# Designing a nanobody against a Moraxella DUF6984 domain-containing protein

The target, a DUF6984 domain-containing protein from Moraxella (possibly a single domain of it): MKQSLSPPRLLSECELRLIKYLLGMCQLPFKLDLSISQTFVVELLDDGGMGSMQFLRECRHKRLYGKPLIEVTTFDTDGRKVFLELSVDEDGYLYELDSFTTDFKALKAPLGTTFIFEDIFIYE

The starting nanobody, numbered sequentially along its chain: DVQLVESGGGLVQPGGSLRLSCAASESIQYWGRMAWYRQGPGEQRELVAVIARYGLKYYADSVKGRFTISRDNAKNMVYLLMSNLRPEDTAVYYCNRGFQWPWGQGTQVTVSS

Backbone model:
Amino acid sequence: MKQSLSPPRLLSECELRLIKYLLGMCQLPFKLDLSISQTFVVELLDDGGMGSMQFLRECRHKRLYGKPLIEVTTFDTDGRKVFLELSVDEDGYLYELDSFTTDFKALKAPLGTTFIFEDIFIYE
Amino acid sequence: DVQLVESGGGLVQPGGSLRLSCAASESIQYWGRMAWYRQGPGEQRELVAVIARYGLKYYADSVKGRFTISRDNAKNMVYLLMSNLRPEDTAVYYCNRGFQWPWGQGTQVTVSS
Repeated sequence: MKQSLSPPRLLSECELRLIKYLLGMCQLPFKLDLSISQTFVVELLDDGGMGSMQFLRECRHKRLYGKPLIEVTTFDTDGRKVFLELSVDEDGYLYELDSFTTDFKALKAPLGTTFIFEDIFIYE
Repeated sequence: DVQLVESGGGLVQPGGSLRLSCAASESIQYWGRMAWYRQGPGEQRELVAVIARYGLKYYADSVKGRFTISRDNAKNMVYLLMSNLRPEDTAVYYCNRGFQWPWGQGTQVTVSS
């Protein structure tokens, strides 16, 4: 069952700052061209408004499931914890930001608004 | 090519219990999180329970105190122990790792007298 709520769009400034921060902590394995940072095109996923998104790119083959790069805990503006996992596809490009709130209810504000992080785990 | 297969559903009376199982086709030892979702008749699929890295567990308000998620890495299994079941828990239950992972067929839970 494929679920997408919105048409493709670029990351917002808050979201982009978040993604760059997460990638800056990672060492391997990803292919990131920082010169094109505004080109991260995403679709929000139908997860009940919890902020999960898929990163889009033109690709000649079906993309496989993502390999996780990093997990963090962040916060929504109401103090709820938000758990994030950022992954890459088999070619090393961003695949998915998976997100859930502690009560499984929608975010009050865009991801990256609070910019506070804890419980950082970087995958090898 | 990872497969997740749900089982353990059935018909139970209100107040009853069931244990759902999720079998993975490869090792889950290094997976960070696993989750159970459900979809009732005419409803959207909703997140029910998450077991996160280091064994932290989170639940939807509607099931908190009644459902317990667990994982057995040695058996490549994720479980959902459901107790004190109610008619509103009637749904197809799915396990998954992330929203874009392939969904299995699910397992039907029906709570009816």

All structures here are computed rather than measured, so every effect on binding is a prediction.

## 1. F99S

With F99S in CDR3, the binder is predicted to bind more weakly than the starting design. Phe99 only grazes the target's Gln3 and Glu96, whereas serine meets Leu44 and hydrogen-bonds to Glu96. Those added contacts do not explain the loss, and phenylalanine stays.

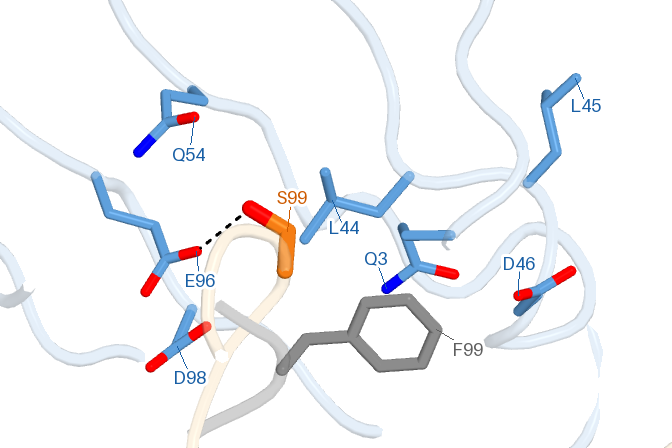
F99S near target Gln3, Leu44 and Glu96, with the old side chain gray, the new one orange and target residues blue. Throughout, dashed lines are the polar contacts of just the one model drawn; the description keeps to bonds found in a majority of the models.

## 2. F99N

F99N is predicted to be detrimental to binding. Asparagine also rests against the target's Leu44, and the binder's neighboring Gln100 gains a hydrogen bond to target Ser87. A short, neutral polar side chain seems a poor trade at position 99, so we keep the starting design.

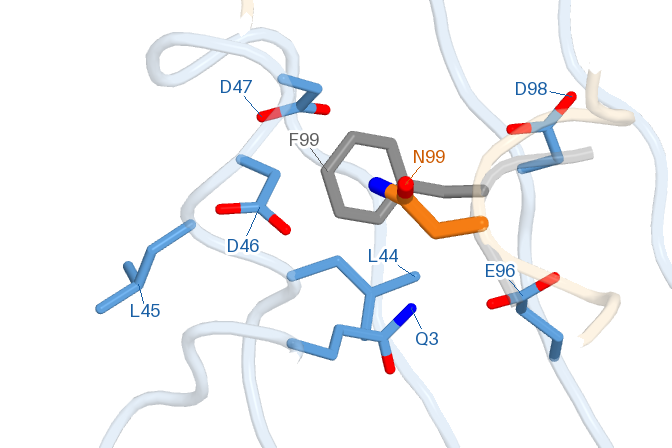
F99N near target Leu44, Glu96 and Asp98.

## 3. Y58N

Modeling suggests that Y58N, in CDR2, costs the binder a great deal of affinity. Tyr58 lies against a largely aromatic target patch of Phe83, Phe100, Thr102 and Phe104. Asparagine hydrogen-bonds to the backbone of target Thr101 and Thr102 but lets go of Phe83 and Phe100. Although the binder's Leu56 picks up Phe83, the amide is probably too small and polar to replace the ring. Tyrosine stays.

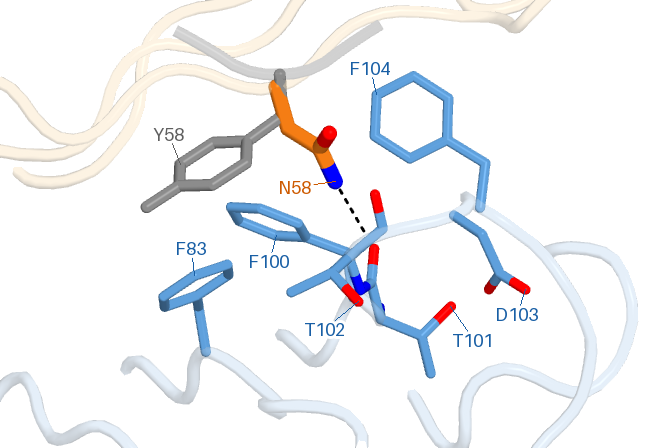
Y58N beside target Phe83, Phe100, Thr102 and Phe104.

## 4. Y30G + Q100L

The Y30G + Q100L variant is predicted to bind more strongly than the starting design. In CDR3, Gln100 makes only glancing contacts, while leucine settles against the target's Leu44, Gln54, Tyr95 and Glu96, with backbone hydrogen bonds to Tyr95 and Glu96. In CDR1, Tyr30 has no lasting contact, and glycine just brushes target Tyr123.

The binder also gains backbone hydrogen bonds from Gly32 to Tyr123 and from Phe99 to Glu96, and its Asp1 reaches target Tyr65. Nonpolar packing may help seat CDR3, but the two mutations cannot be credited separately. Both carry forward.

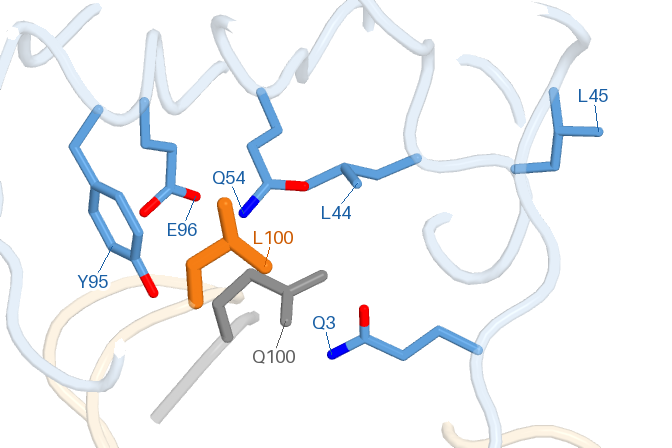
Q100L among target Leu44, Gln54, Tyr95 and Glu96.

## 5. R97F + W101F

Relative to the best design so far, R97F + W101F in CDR3 is predicted to hurt binding. Arg97 touches the target's Pro68, forms a salt bridge with Glu85 and hydrogen-bonds to Tyr123; phenylalanine trades these for contact with Tyr65. At position 101, the smaller ring moves from target Gly66 to Leu64, with a backbone hydrogen bond to Gln3. The binder shifts on the target, and its Gly32 loses Tyr123. The missing salt bridge is a plausible cause, though either mutation could be responsible. Neither is kept.

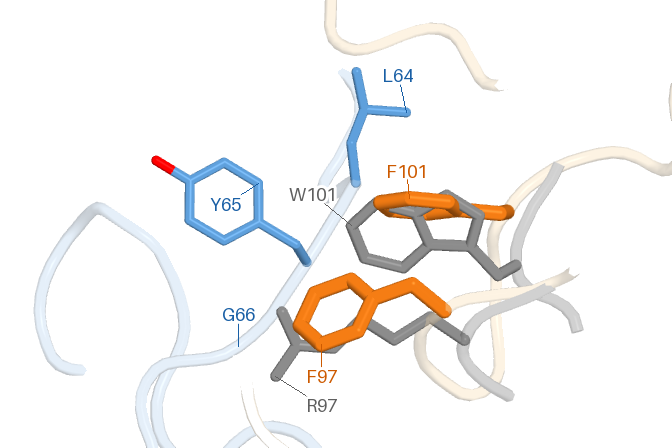
W101F + R97F, with the old binder laid onto the new pose, near target Leu64, Tyr65 and Gly66.

## 6. Y59N + L100I

In the model, the binder loses affinity upon Y59N + L100I. Position 59, in CDR2, skims the target's Phe104 with either side chain. Isoleucine at 100 keeps target Gln54, Tyr95 and Glu96 but loses Leu44 and the backbone hydrogen bonds, and the binder's Arg53 loses its salt bridge to target Glu71. Branching close to the backbone may fit this spot poorly, but Y59N could contribute too. We drop both.

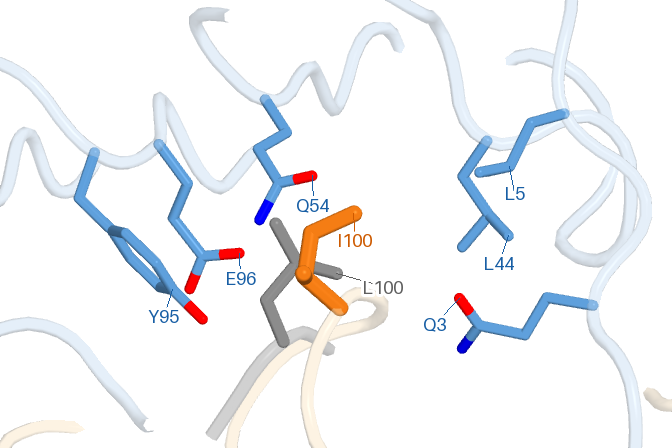
L100I near target Leu44, Gln54, Tyr95 and Glu96.

## 7. G32L + F99D

The G32L + F99D variant is predicted to bind far more weakly than the best design so far. The model cannot place it reliably, so there are no new contacts to read. Leucine could crowd the CDR1 backbone where Gly32 bonds to target Tyr123, and aspartate would bring negative charge close to the target's Asp46, Glu96 and Asp98. Either might be enough, and both are discarded.

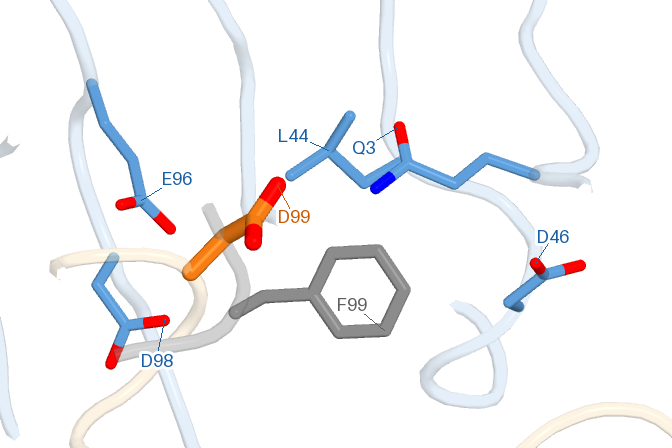
F99D, with the variant laid onto the earlier design's pose, near target Asp46, Glu96 and Asp98.

## 8. Y58F

Y58F has a detrimental effect on predicted binding. Removing the hydroxyl leaves the ring against the same target residues, Phe83, Phe100, Thr102 and Phe104, while elsewhere the binder's Asp1 leaves target Tyr65. Nothing local accounts for the decline, so I would not infer that the hydroxyl is essential. Tyr58 remains.

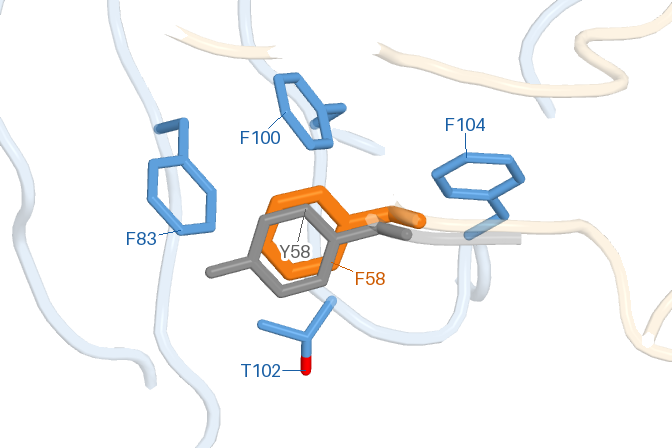
Y58F against target Phe83, Phe100, Thr102 and Phe104.

## 9. R53F

Modeling suggests that R53F, in CDR2, lowers affinity. Arg53 forms a salt bridge with the target's Glu71, leans on Phe121 and hydrogen-bonds to Tyr123. Phenylalanine only rests against Tyr123. This site probably wants arginine's combination of reach, charge and hydrogen bonding, and we keep it.

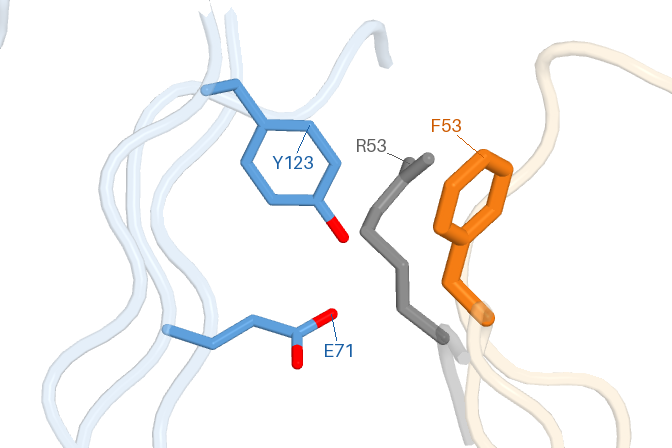
R53F, with the old binder laid onto the new pose, near target Glu71 and Tyr123.

## 10. W101H

With W101H, the binder is expected to bind more weakly than the best design so far. Tryptophan lies against the target's loop residue Gly66, and histidine meets Tyr65 instead. Farther away, the binder loses the Gly32 bond to Tyr123 and the Arg53 salt bridge to Glu71. The large indole may help set the angle of the whole nanobody, and it stays.

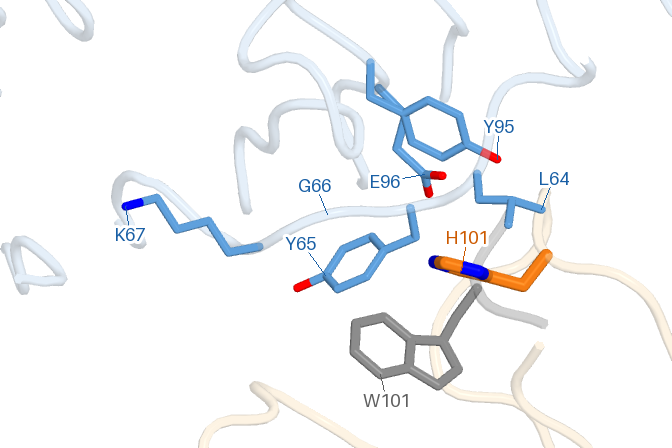
W101H beside target Leu64, Tyr65 and Gly66.

## 11. Y58Q

Y58Q is predicted to be unfavorable for binding. Glutamine reaches the same target patch as tyrosine, including Phe83 and Phe100, but the binder repositions, with Gly32 losing target Tyr123 and Arg53 losing Glu71. A flexible amide probably anchors less well among phenylalanines than a flat ring does. We keep tyrosine.

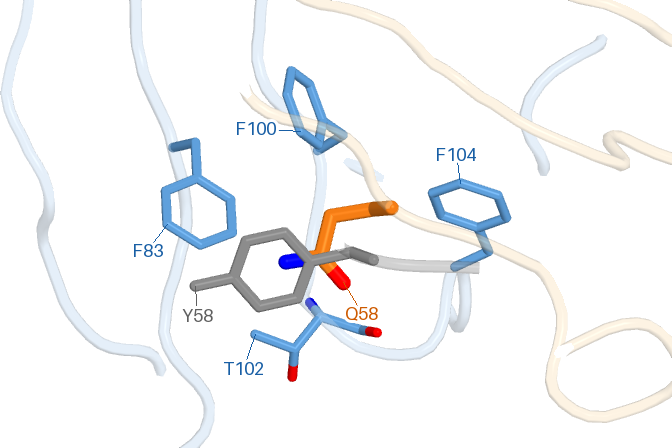
Y58Q against target Phe83, Phe100, Thr102 and Phe104.

## 12. G98S

Upon G98S, in CDR3, the modeled binder gains affinity. Gly98 scarcely reaches the target's strand residues Glu96 and Asp98. Serine hydrogen-bonds to the first and sits against the second, although the binder's Arg97 slips off target Pro68. A small hydroxyl likely suits this acidic surface, and replacing glycine may also steady the loop. G98S carries forward.

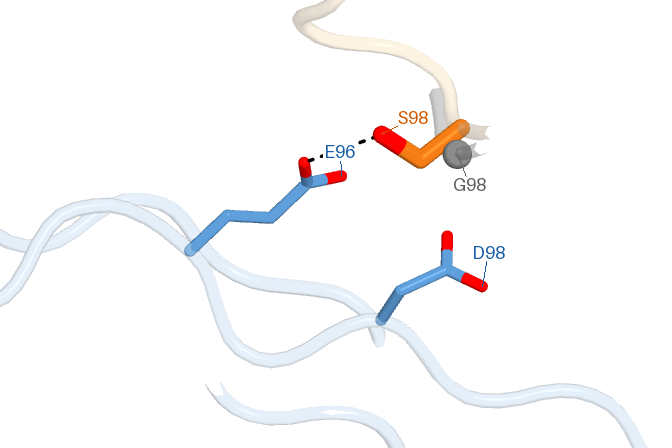
G98S beside target Glu96 and Asp98.

## 13. W101G

The W101G variant is predicted to bind less tightly than the best design so far. Trp101 now only brushes the target's Gly66, and glycine is similarly peripheral near Tyr65. Next door, however, the binder's Leu100 loses its backbone hydrogen bond to target Tyr95. Tryptophan may be supporting the shape of CDR3 more than gripping the target, and we retain it.

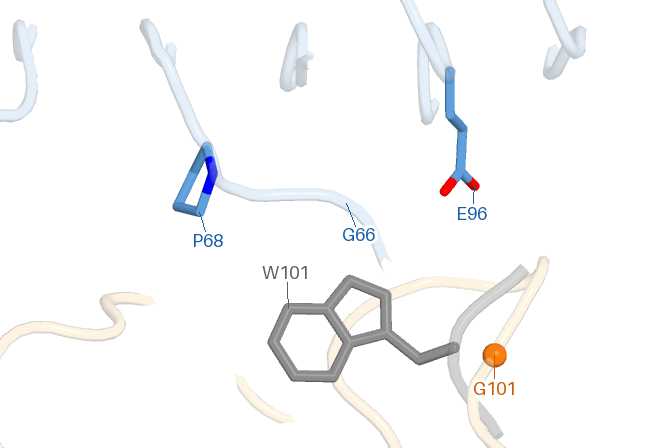
W101G near target Gly66, Pro68 and Glu96.

## 14. F99K

F99K is predicted to benefit binding. Phe99 lies against the target's Gln3, Leu44 and Asp46, with no way to complement the nearby acids. Lysine keeps Leu44, reaches Asp47, forms a salt bridge with target Asp98, and hydrogen-bonds to target Ser52 and the backbone of target Ser99. Its long chain appears to preserve packing while delivering a positive charge, which serine and asparagine cannot do. F99K joins the best design so far.

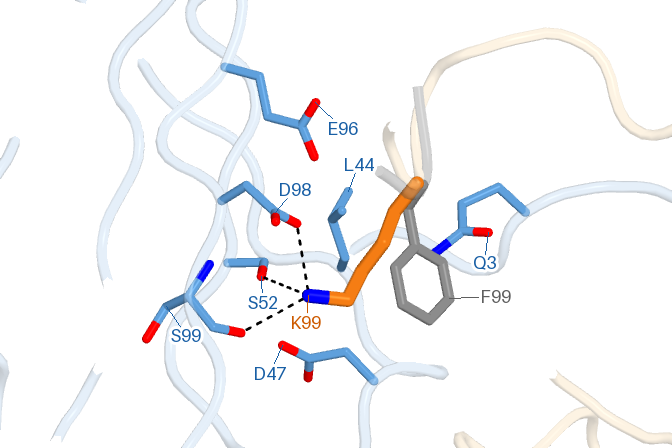
F99K among target Leu44, Asp47, Ser52, Asp98 and Ser99.

## 15. Y58F

Modeling suggests that the binder, now carrying Ser98 and Lys99, roughly retains its affinity upon Y58F. The ring again covers target Phe83, Phe100, Thr102 and Phe104. Since this mutation was unfavorable earlier, any value of the hydroxyl seems to depend on context, with the ring mattering more. With nothing gained, Tyr58 stays.

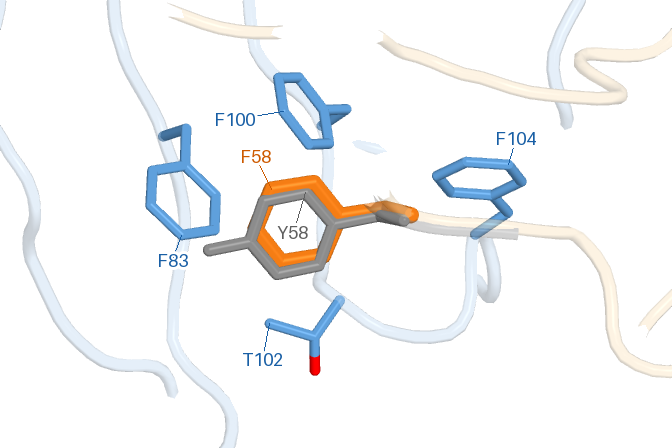
Y58F beside target Phe83, Phe100, Thr102 and Phe104.

## 16. K99R

With K99R, predicted binding is weaker than for the best design so far. Arginine keeps the salt bridge to target Asp98 and the hydrogen bond to Ser52, but loses Leu44 and the backbone of target Ser99. The binder's Leu100 and Val2 also lose backbone bonds to target Tyr95 and Tyr65, respectively. The bulkier guanidinium may fit less easily in this version of the interface, so lysine stays.

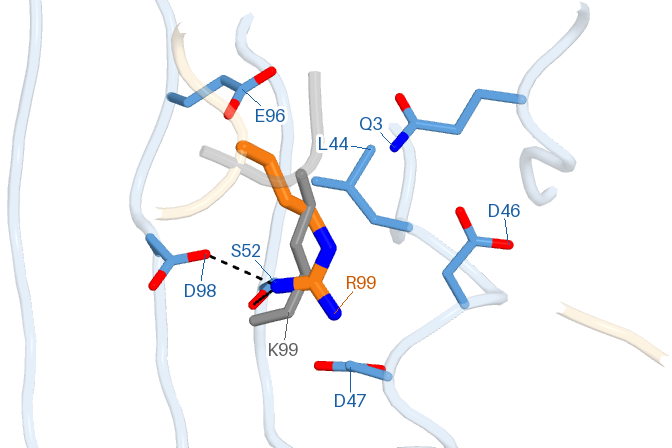
K99R near target Leu44, Asp47, Ser52 and Asp98.

## 17. A52L

A52L, in CDR2, is beneficial for predicted binding. Ala52 makes no consistent contact, while leucine reaches the target's Phe83 and Phe100, on the patch that the binder's Tyr58 also covers. Filling this hydrophobic space probably outweighs a new like-charge approach between binder Asp1 and target Glu90. A52L carries forward.

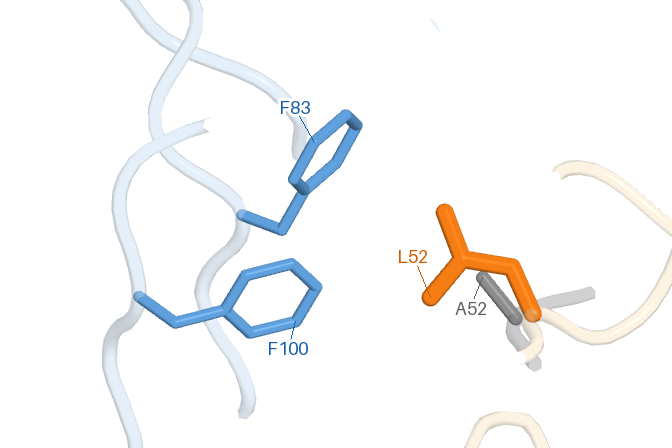
A52L against target Phe83 and Phe100.

## 18. K99R

With Leu52 in place, K99R leaves the modeled affinity about the same. Both side chains form salt bridges with target Asp47 and Asp98 and hydrogen-bond to Ser52. This time arginine also keeps Leu44 and the backbone of target Ser99, which may be why it is tolerated. It offers no advantage, and we keep lysine.

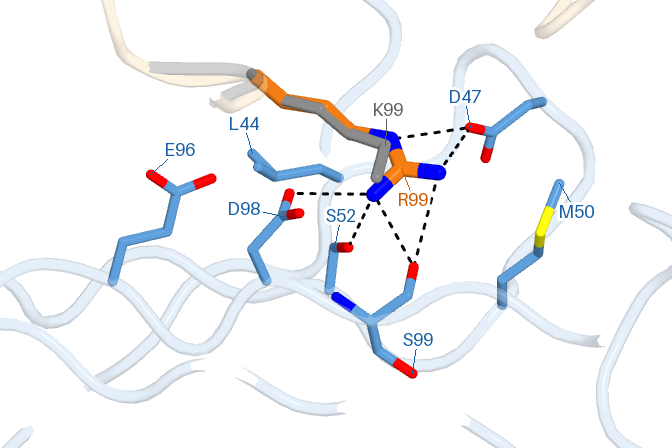
K99R among target Leu44, Asp47, Ser52, Asp98 and Ser99.

## The final design and what the target wants

The best design overall is Y30G + A52L + G98S + F99K + Q100L: DVQLVESGGGLVQPGGSLRLSCAASESIQGWGRMAWYRQGPGEQRELVAVILRYGLKYYADSVKGRFTISRDNAKNMVYLLMSNLRPEDTAVYYCNRSKLWPWGQGTQVTVSS

It is predicted to bind far more strongly than the starting nanobody, and its interface is modeled with confidence.

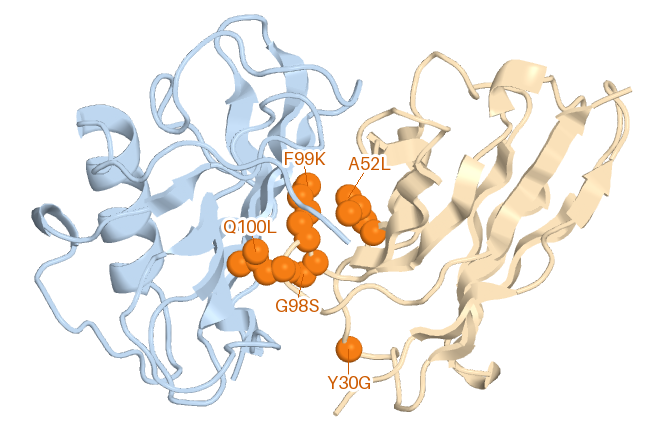
The final complex, with the target pale blue, the binder pale orange and side chains that differ from the start as orange spheres.

The predictions favor a binder that is hydrophobic over the target's Phe83, Phe100 and Phe104. That means an aromatic ring at binder position 58, preferably tyrosine, and leucine at 52, alongside the untested Leu47 and Val50.

Toward the target's acids, they favor positive charge and hydrogen-bond donors. Binder Lys99 pairs with Asp47 and Asp98, Arg53 with Glu71, and Ser98 with Glu96. Arginine at 99 at best matches lysine. Binder Arg33 and Arg97 also form salt bridges, to Asp98 and Glu85, though neither was tested alone. Leu100, introduced together with Gly30, fits beside target Leu44 and Tyr95, and the binder's Trp101 does better than the smaller residues tried.

The predictions argue against amides at binder position 58, short polar side chains at 99, phenylalanine in place of Arg53, and shrinking Trp101. Combining bulk at 32 with an acid at 99 is especially unfavorable.